Substitutions in a minibinder against a Methanobrevibacter redox-active disulfide protein

The target was a redox-active disulfide protein from Methanobrevibacter.

Target sequence: MVYKVEVFTSPTCPHCPGAVRLVEKAKEELGDALDVTIYNTAEAEAMEIARKYHIMYVPTIIIDGEIKFQGAPSYDELMAELK

Starting binder sequence: SDEDEEEINELVDEIADIAEKKGQKKLLKKVGPKIIKIAKEAGELSFLQLMAVQTIFEDGDKEIVKAAVKQASPKQKKSLKKFLKKVLKIVENN

Predicted structure:
């Protein structure tokens, strides 16, 4: 079973680097169980994808096509969703 | 607050109505760069402002913005209200 994890960020987002580090740590721990994509919404293509998901806040973590976190979660909260 | 949320919803309705009447694509081409510049100057709150504008003008789905406002923090609501007041003035005058 592979979780598809999508993280939406922007350049002006103070909490986005922390969210990215947490997801990257999860990828290191879980390896091939995670398919991680980091989106920078300063790029038009990434912004378009964010609109399709109806994302209004960054950071946002989408797991298997569903918004799971708005803001940076704790590592424990993130790992609880990846079971 | 409820007052900020209600004001934001009214602003969203007014902006969307003007954009529909003047032609969303024509209006966005004319004033979009100015609106985007203002939104980008909001710092950490610029994503919310940019997404709100894009959702209203490009998707035509103001109800998504209203739903997001219900979940917004007081700081986010105050920032969005101030921004949308600027947007309204711009679209009314162009």
């Amino acid at each position: 079973m592979v979780y598809k994890v999508e993280v939406f960020t922007s350049p002006t987002c103070p909490h986005c680097p922390g969210a990215v580090r947490l997801v990257e740590k999860a990828k290191e721990e879980l390896g091939d169980a995670l398919d991680v994509t980091i989106y920078n919404t300063a790029e038009a293509e990434a912004m378009e994808i964010a609109r399709k998901y109806h994302i209004m806040y960054v950071p946002t973590i989408i797991i298997d096509g569903e918004i799971k976190f708005q803001g940076a979660p704790s590592y424990d909260e993130l790992m609880a969703e990846l079971k | 607050s409820d007052e900020d949320e209600e004001e934001i919803n009214e602003l969203v309705d007014e902006i969307a109505d003007i954009a529909e009447k003047k032609g969303q694509k024509k209006l966005l081409k004319k004033v979009g760069p100015k609106i985007i510049k203002i939104a980008k100057e909001a710092g950490e709150l610029s994503f919310l402002q940019l997404m709100a504008v894009q959702t209203i003008f490009e998707d035509g789905d103001k109800e998504i913005v209203k739903a997001a406002v219900k979940q917004a923090s007081p700081k986010q609501k105050k920032s969005l209200k101030k921004f949308l007041k600027k947007v309204l003035k711009i679209v009314e005058n162009n």

All structures and outcomes described here come from computational prediction, and none was measured.

1. The first round made F47L in helix 3 of the starting binder, which had no reliable placement on the target and so no contacts to assign. Under F47L, the interface was predicted to become weaker. The leucine variant could not be placed either, leaving the cost of removing the ring unexplained. The starting design remained the template.

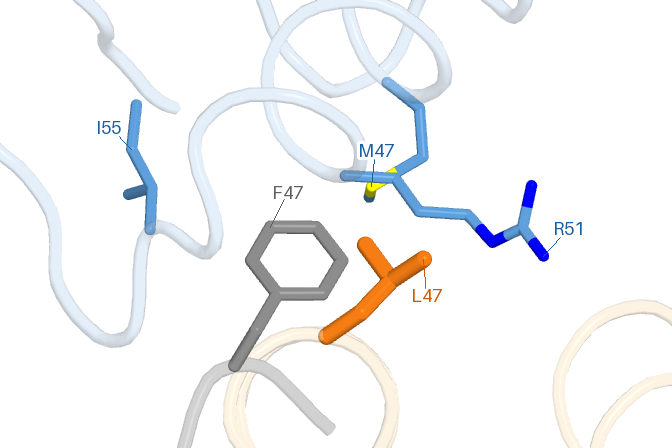
F47L near target Met47, Arg51 and Ile55, with the old binder overlaid on the new pose, the old side chain gray, the new one orange and target residues blue. Each close-up shows one of several predicted models, with close polar atoms joined by dashes; the text follows the consensus of the predictions, so the two can differ.

2. L48F exchanged the neighbouring leucine, whose contacts were also unknown, for a larger aromatic residue. With L48F introduced, the computed verdict for binding was impairment. The binding mode stayed uncertain and offered no structural reason, and the substitution was dropped.

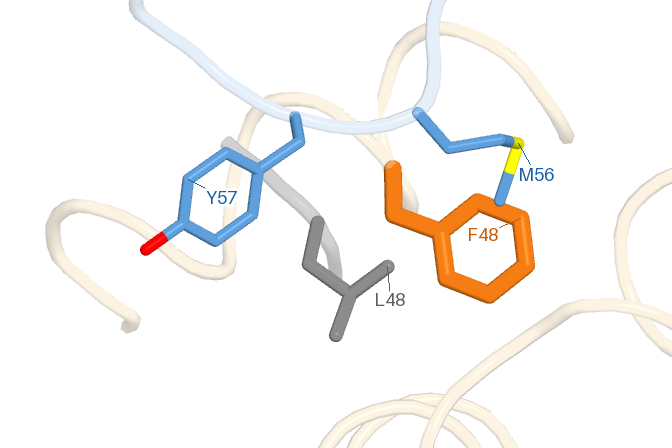
L48F beside target Met56 and Tyr57.

3. F47G/D59E/I64Q removed a ring and lengthened an acidic side chain in helix 3, and made a helix 4 position polar. Under this variant, interaction with the target was predicted to be disfavoured. No dependable pose emerged. Glycine can destabilize a helix, but the three effects could not be separated, and the template was unchanged.

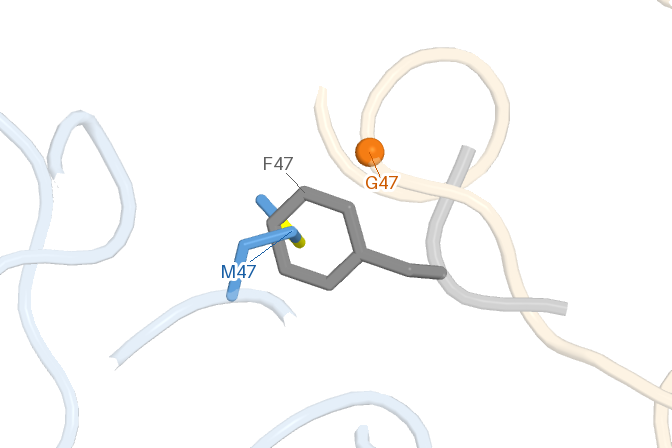
F47G near target Met47, with the old binder overlaid on the new pose.

4. E58Q replaced a helix 3 glutamate, which had no assignable contacts, with its neutral amide. The mutant was expected to bind more avidly than the template and took its place. The complex could now be modelled with confidence, yet Gln58 only grazed target Arg51, too marginal a contact to explain the gain.

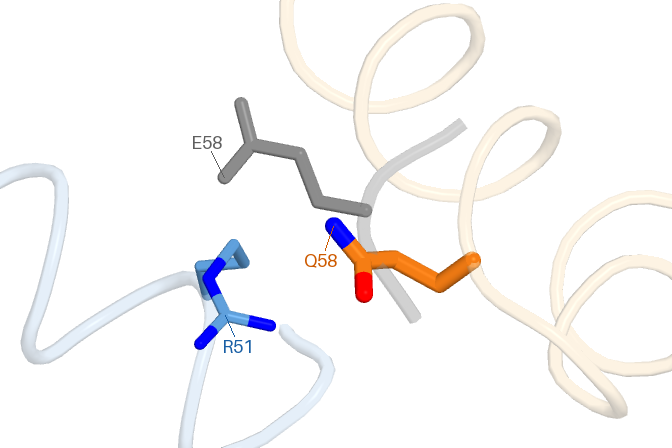
E58Q near target Arg51, with the old binder overlaid on the new pose.

5. L48M/A68H/Q71K altered three binder residues around target Tyr57. Leu48 lay against that tyrosine, Ala68 packed against it and target Met56 and made a backbone hydrogen bond to the tyrosine, and Gln71 brushed target Tyr57 and Gln70. Under these substitutions, the modelled interface became weaker, and they were discarded. The binder lost its defined placement. Histidine may have fitted poorly where alanine had been, although no substitution was tested alone.

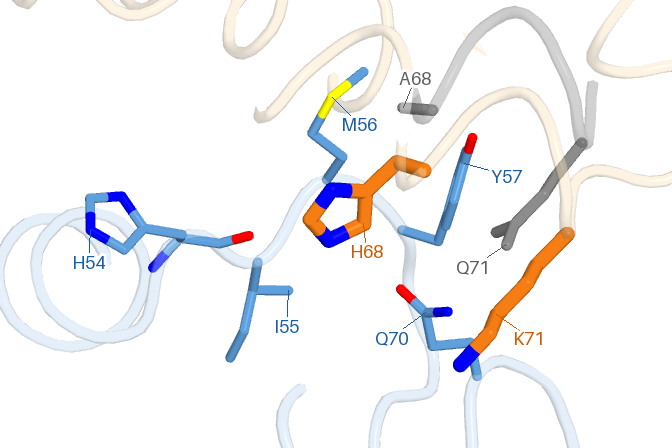
A68H/Q71K with target His54, Ile55, Met56, Tyr57 and Gln70.

6. L48E/I64L changed Leu48, which rested on target Tyr57, and Ile64, which contacted target His54 and Met56. With this pair introduced, the predicted verdict was severe impairment, and the template stood. The variant had no reliable pose. A carboxylate against an aromatic ring was a plausible liability, but altered branching at position 64 could also have contributed.

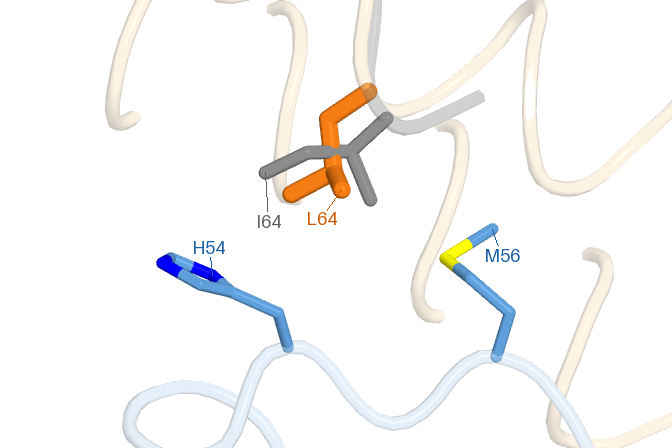
I64L near target His54 and Met56, with the variant overlaid on the earlier design's pose.

7. L48M/T55Y/Q58E lay entirely in helix 3, where Leu48 met target Tyr57, Thr55 skimmed target Met56 and Gln58 lightly touched target Arg51. Under this variant, interaction was predicted to be strongly favoured, and it became the template. Met48 kept the tyrosine contact, while the restored Glu58 had no steady partner. Tyr55 spread across target Arg51, His54, Ile55 and Met56 and hydrogen-bonded to the backbone of that isoleucine, and binder Val65 now packed against target Met56. The broad reach of the new ring suggested a reason for the gain, though its share was not isolated.

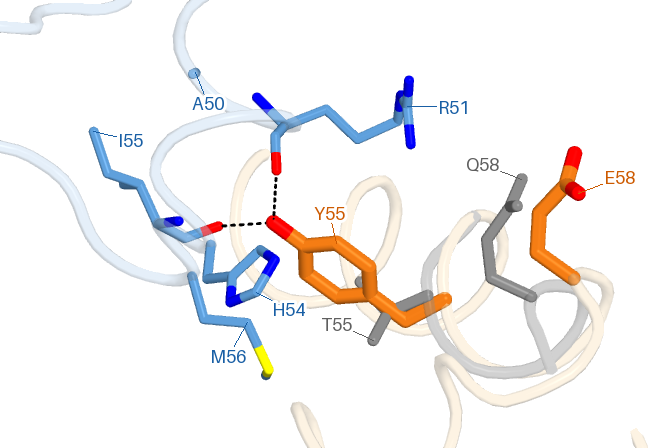
T55Y/Q58E with target Ala50, Arg51, His54, Ile55 and Met56.

8. Y55F removed the hydroxyl through which Tyr55 bonded to the backbone of target Ile55. The mutant was expected to bind about as well as the template, which was retained. Phe55 still covered target Arg51, His54 and Met56, although it no longer reached target Ile55, and binder Val65 lost its packing. The ring therefore appeared to matter more than the hydrogen bond.

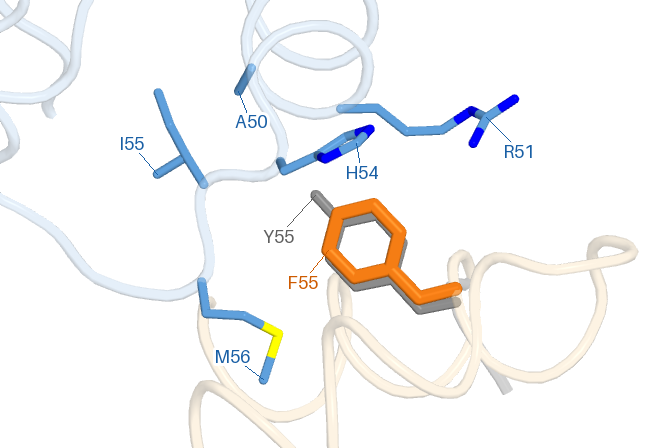
Y55F with target Ala50, Arg51, His54, Ile55 and Met56.

9. A52S/L80Q placed polar groups at Ala52 in helix 3 and Leu80 in helix 5, both in light contact with target Met56. Under A52S/L80Q, the interface was predicted to weaken, and neither was kept. The new residues still only grazed that methionine, while binder Met51 and Val65 ceased to pack against it. Polar side chains probably made poorer surroundings for its hydrophobic thioether.

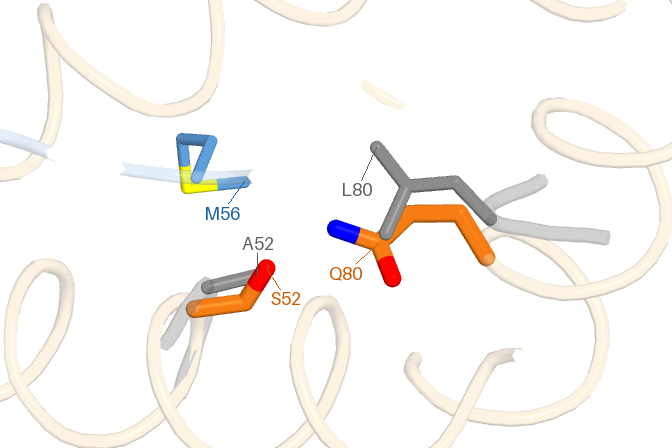
A52S/L80Q around target Met56.

10. V65A shortened a helix 4 valine that lay against target Met56. With V65A introduced, the computed verdict was marked impairment, so valine stayed. Ala65 scarcely reached the methionine, and binder Tyr55 also lost its packing there. Because the valine contact had disappeared without penalty in round 8, its loss alone was an insufficient explanation, and valine may also have supported the arrangement of the binder's helices.

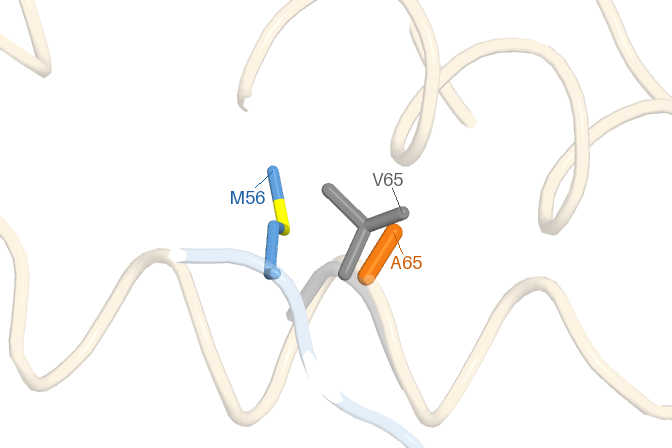
V65A beside target Met56.

11. Y55L/I64A/Q76N reduced three side chains: Tyr55, on target Arg51 and the His54 to Met56 loop segment; Ile64, on target His54; and Gln76 of helix 5, on target Tyr57. Under this variant, interaction was predicted to be strongly disfavoured, and it was set aside. Leu55 retained only target Arg51, Ala64 still met the histidine, and Asn76 hardly reached the tyrosine. Binder Ala68 lost its packing and backbone hydrogen bond with target Tyr57. New contacts from binder Gln54 to target Met47 and binder Asp59 to target Arg51, the latter including a salt bridge, apparently could not offset the reduced coverage of the loop.

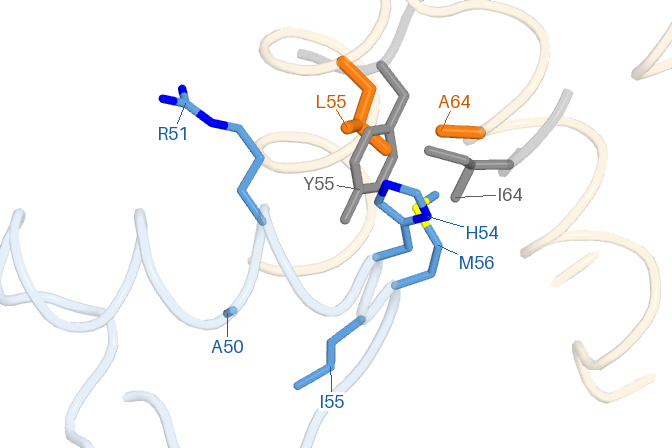
Y55L/I64A with target Ala50, Arg51, His54, Ile55 and Met56.

12. Q54A/Y55R/I64L replaced Gln54, which brushed target Met47 and Arg51, along with Tyr55 and Ile64, which shared target His54. The mutant was expected to bind far less avidly than the template and was not adopted. Its position on the target was uncertain. Arg55 may have been repelled by target Arg51, but the other substitutions, including the I64L seen in round 6, could not be excluded as causes.

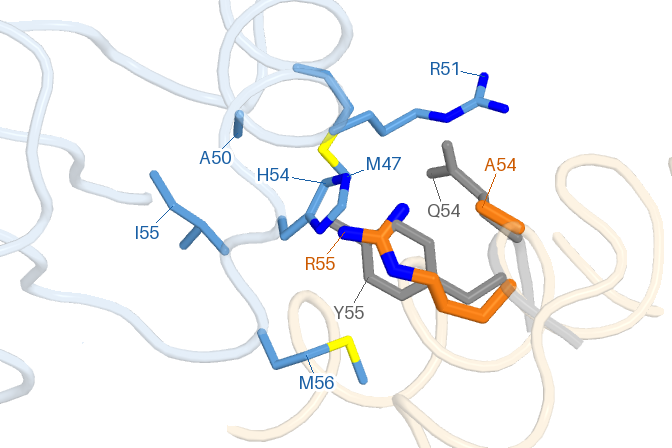
Q54A/Y55R with target Met47, Ala50, Arg51, His54, Ile55 and Met56.

13. M51Q/Y55F again removed the Tyr55 hydroxyl and also changed Met51, which sat in helix 3 against target Met47, Arg51 and Met56. Under this pair, the modelled interface became much weaker, and the template was kept. Gln51 held both methionines and hydrogen-bonded to the backbone of target Ile55, but left the arginine, which formed a salt bridge with binder Glu58. Binder Phe55 and Val65 behaved as in round 8. Since Y55F alone had been roughly neutral, M51Q was the likely cause, perhaps because one hydrogen bond did not repay the burial of an amide.

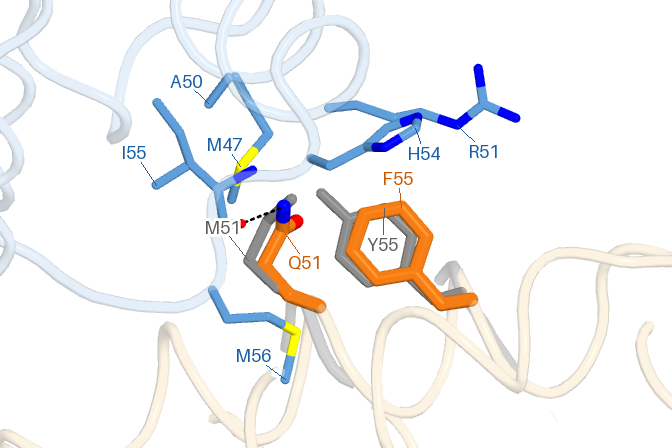
M51Q/Y55F with target Met47, Ala50, Arg51, His54, Ile55 and Met56.

14. E44M/Q71H/Q76F altered loop residue Glu44, which rested on target Pro14; Gln71, which in this template hydrogen-bonded to target Gln70; and Gln76, which met target Tyr57. With these introduced, the predicted verdict was severe impairment, and all were dropped. Met44 kept the proline contact, but His71 had no steady partner, Phe76 only skimmed target Met56, and binder Val65 lost its packing. Losing both glutamine contacts plausibly contributed.

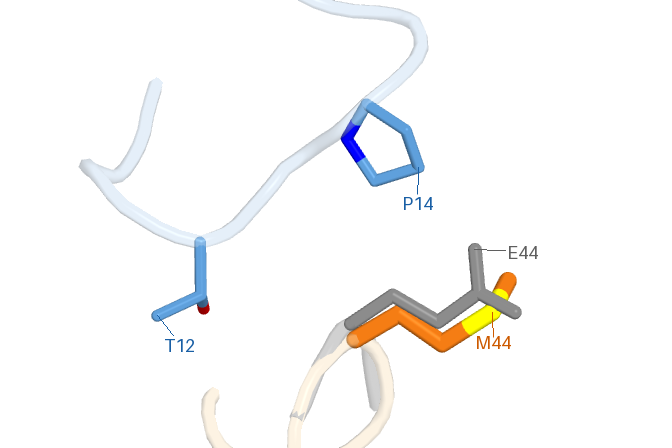
E44M near target Thr12 and Pro14.

15. A52I/A68Q/L80M changed three residues around target Met56. Ala52 and Leu80 touched it lightly, whereas Ala68 packed against it and target Tyr57, with a backbone hydrogen bond to the latter. Under this variant, interaction was predicted to be favoured, and it became the template. Ile52 now packed against the methionine and Met80 against both residues, while Gln68 kept the alanine's contacts and added a hydrogen bond to the backbone of target His54. Binder Asp59 gained a salt bridge to target Arg51 and binder Ala72 met target Tyr57, although binder Val65 lost its packing. Together, the longer side chains probably enclosed the target loop more fully.

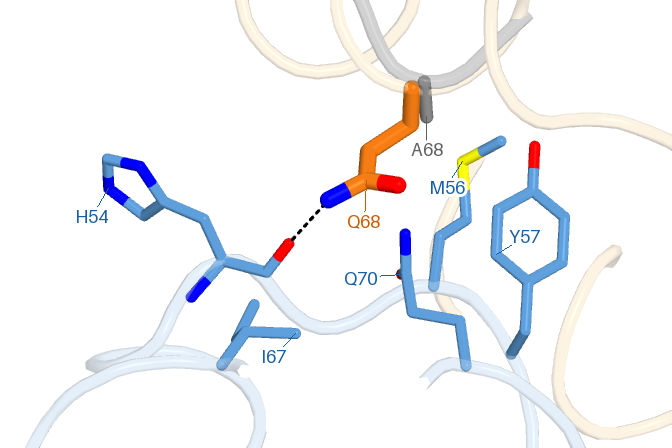
A68Q with target His54, Met56, Tyr57, Ile67 and Gln70.

16. I64K/Q71V/M80K replaced Ile64, on target His54; Gln71, now only brushing target Tyr57 and Gln70; and Met80, on target Met56 and Tyr57. The mutant was expected to bind far less avidly than the template and was discarded. No trustworthy pose remained. The cost of burying two lysines at formerly nonpolar contacts offered a likely, though unisolated, explanation.

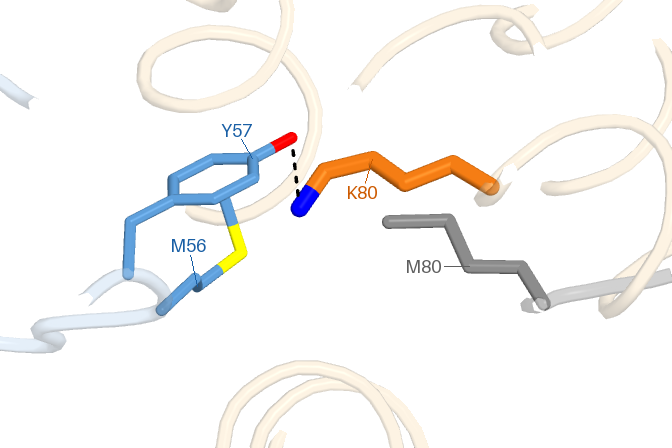
M80K beside target Met56 and Tyr57.

17. A72L enlarged a binder loop residue that lay against target Tyr57. Under A72L, the interface was predicted to become much weaker, so alanine was retained. The binder could no longer be placed reliably, suggesting that leucine did not fit the space beside the tyrosine or disturbed the binder's own loop.

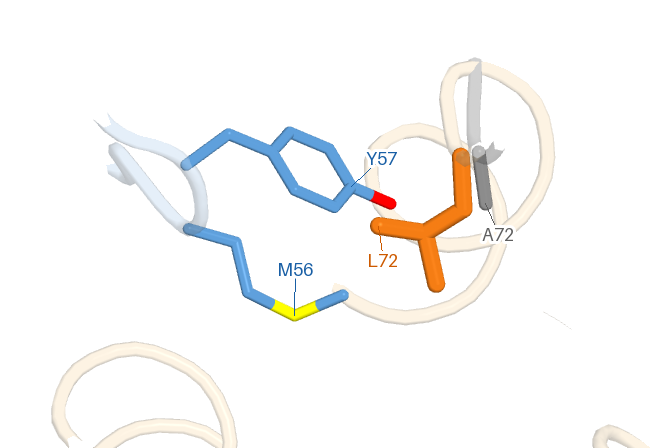
A72L near target Met56 and Tyr57, with the variant overlaid on the earlier design's pose.

18. Q24R/Q71N changed Gln24 in helix 2, which made no lasting target contact, and Gln71, which grazed target Tyr57 and Gln70. With this pair introduced, the computed verdict was improvement, and the variant became the template. Arg24 likewise had no steady partner, Asn71 made the same light contacts, and binder Met48 lost packing against target Met56. These contacts did not explain the gain.

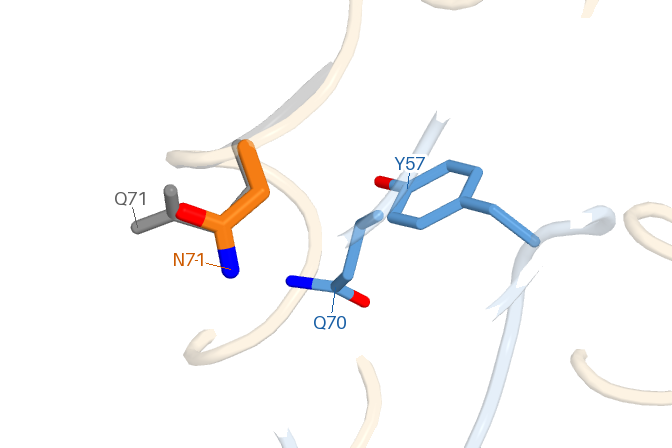
Q71N beside target Tyr57 and Gln70.

19. F47V/Y55L made two helix 3 aromatics aliphatic. Phe47 contacted target Thr41, Met47, Ile55, Met56, Tyr57 and Val58, while Tyr55 covered target Arg51, His54 and Ile55 and bonded to the isoleucine's backbone. Under this variant, interaction was predicted to be strongly disfavoured, and the template stood. The pose became uncertain, probably because the smaller side chains could not span the surface covered by the rings.

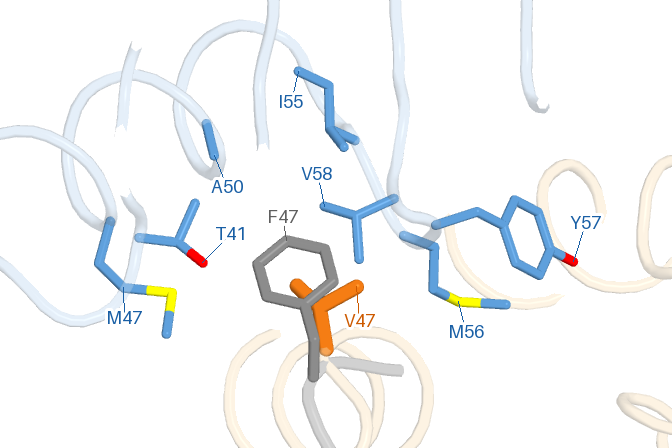
F47V with target Thr41, Met47, Ala50, Ile55, Met56, Tyr57 and Val58, the variant overlaid on the earlier design's pose.

The best design was the template from round 18, which carried Q24R/L48M/A52I/T55Y/A68Q/Q71N/L80M. Its interface was modelled with confidence, and it was predicted to bind far better than the starting design.

Final binder sequence: SDEDEEEINELVDEIADIAEKKGRKKLLKKVGPKIIKIAKEAGELSFMQLMIVQYIFEDGDKEIVKAQVKNASPKQKKSMKKFLKKVLKIVENN

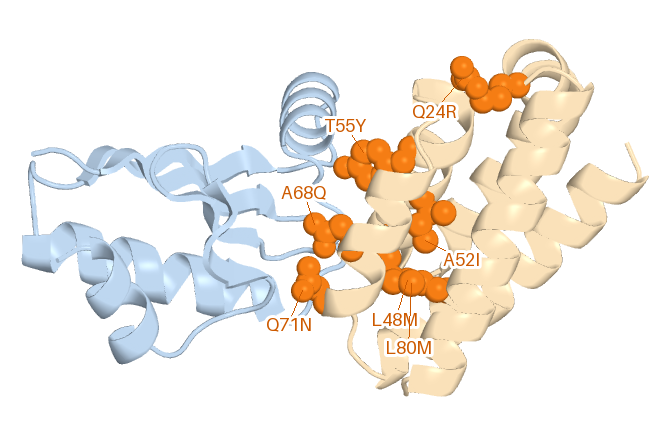
The final complex, with the target pale blue, the binder pale orange and side chains differing from the start shown as orange spheres.

Overall, the predictions favoured a binder that surrounded the target loop from His54 to Val58 and reached Met47 and Arg51 on the adjoining target helix. Binder helix 3 carried much of this interface, with phenylalanine at 47, methionine at 51 and an aromatic ring at 55, where tyrosine and phenylalanine performed similarly. Around target Met56 and Tyr57, the favoured combination was nonpolar Met48, Ile52 and Met80 with a small Ala72, while binder Ile64 covered target His54. Valine was preferred to alanine at binder position 65 despite its intermittent contact.

Polar contacts completed the modelled site. Binder Gln68 hydrogen-bonded to target His54, Tyr57 and Gln70, binder Asp59 paired with target Arg51, and the backbone of binder Gly43 bonded to target Thr12. At the edges, binder Glu44, Gln54 and Gln76 rested on target Pro14, Arg51 and Tyr57, respectively.

The predictions disfavoured smaller residues at binder positions 47 and 65, a bulky one at 72 and a polar one at 51. On the less direct evidence of combined substitutions, they also disfavoured losing the ring at 55 and placing charged or polar groups at 48, 52, 64 or 80. Added hydrogen bonds and salt bridges did not rescue variants that gave up aromatic or hydrophobic packing.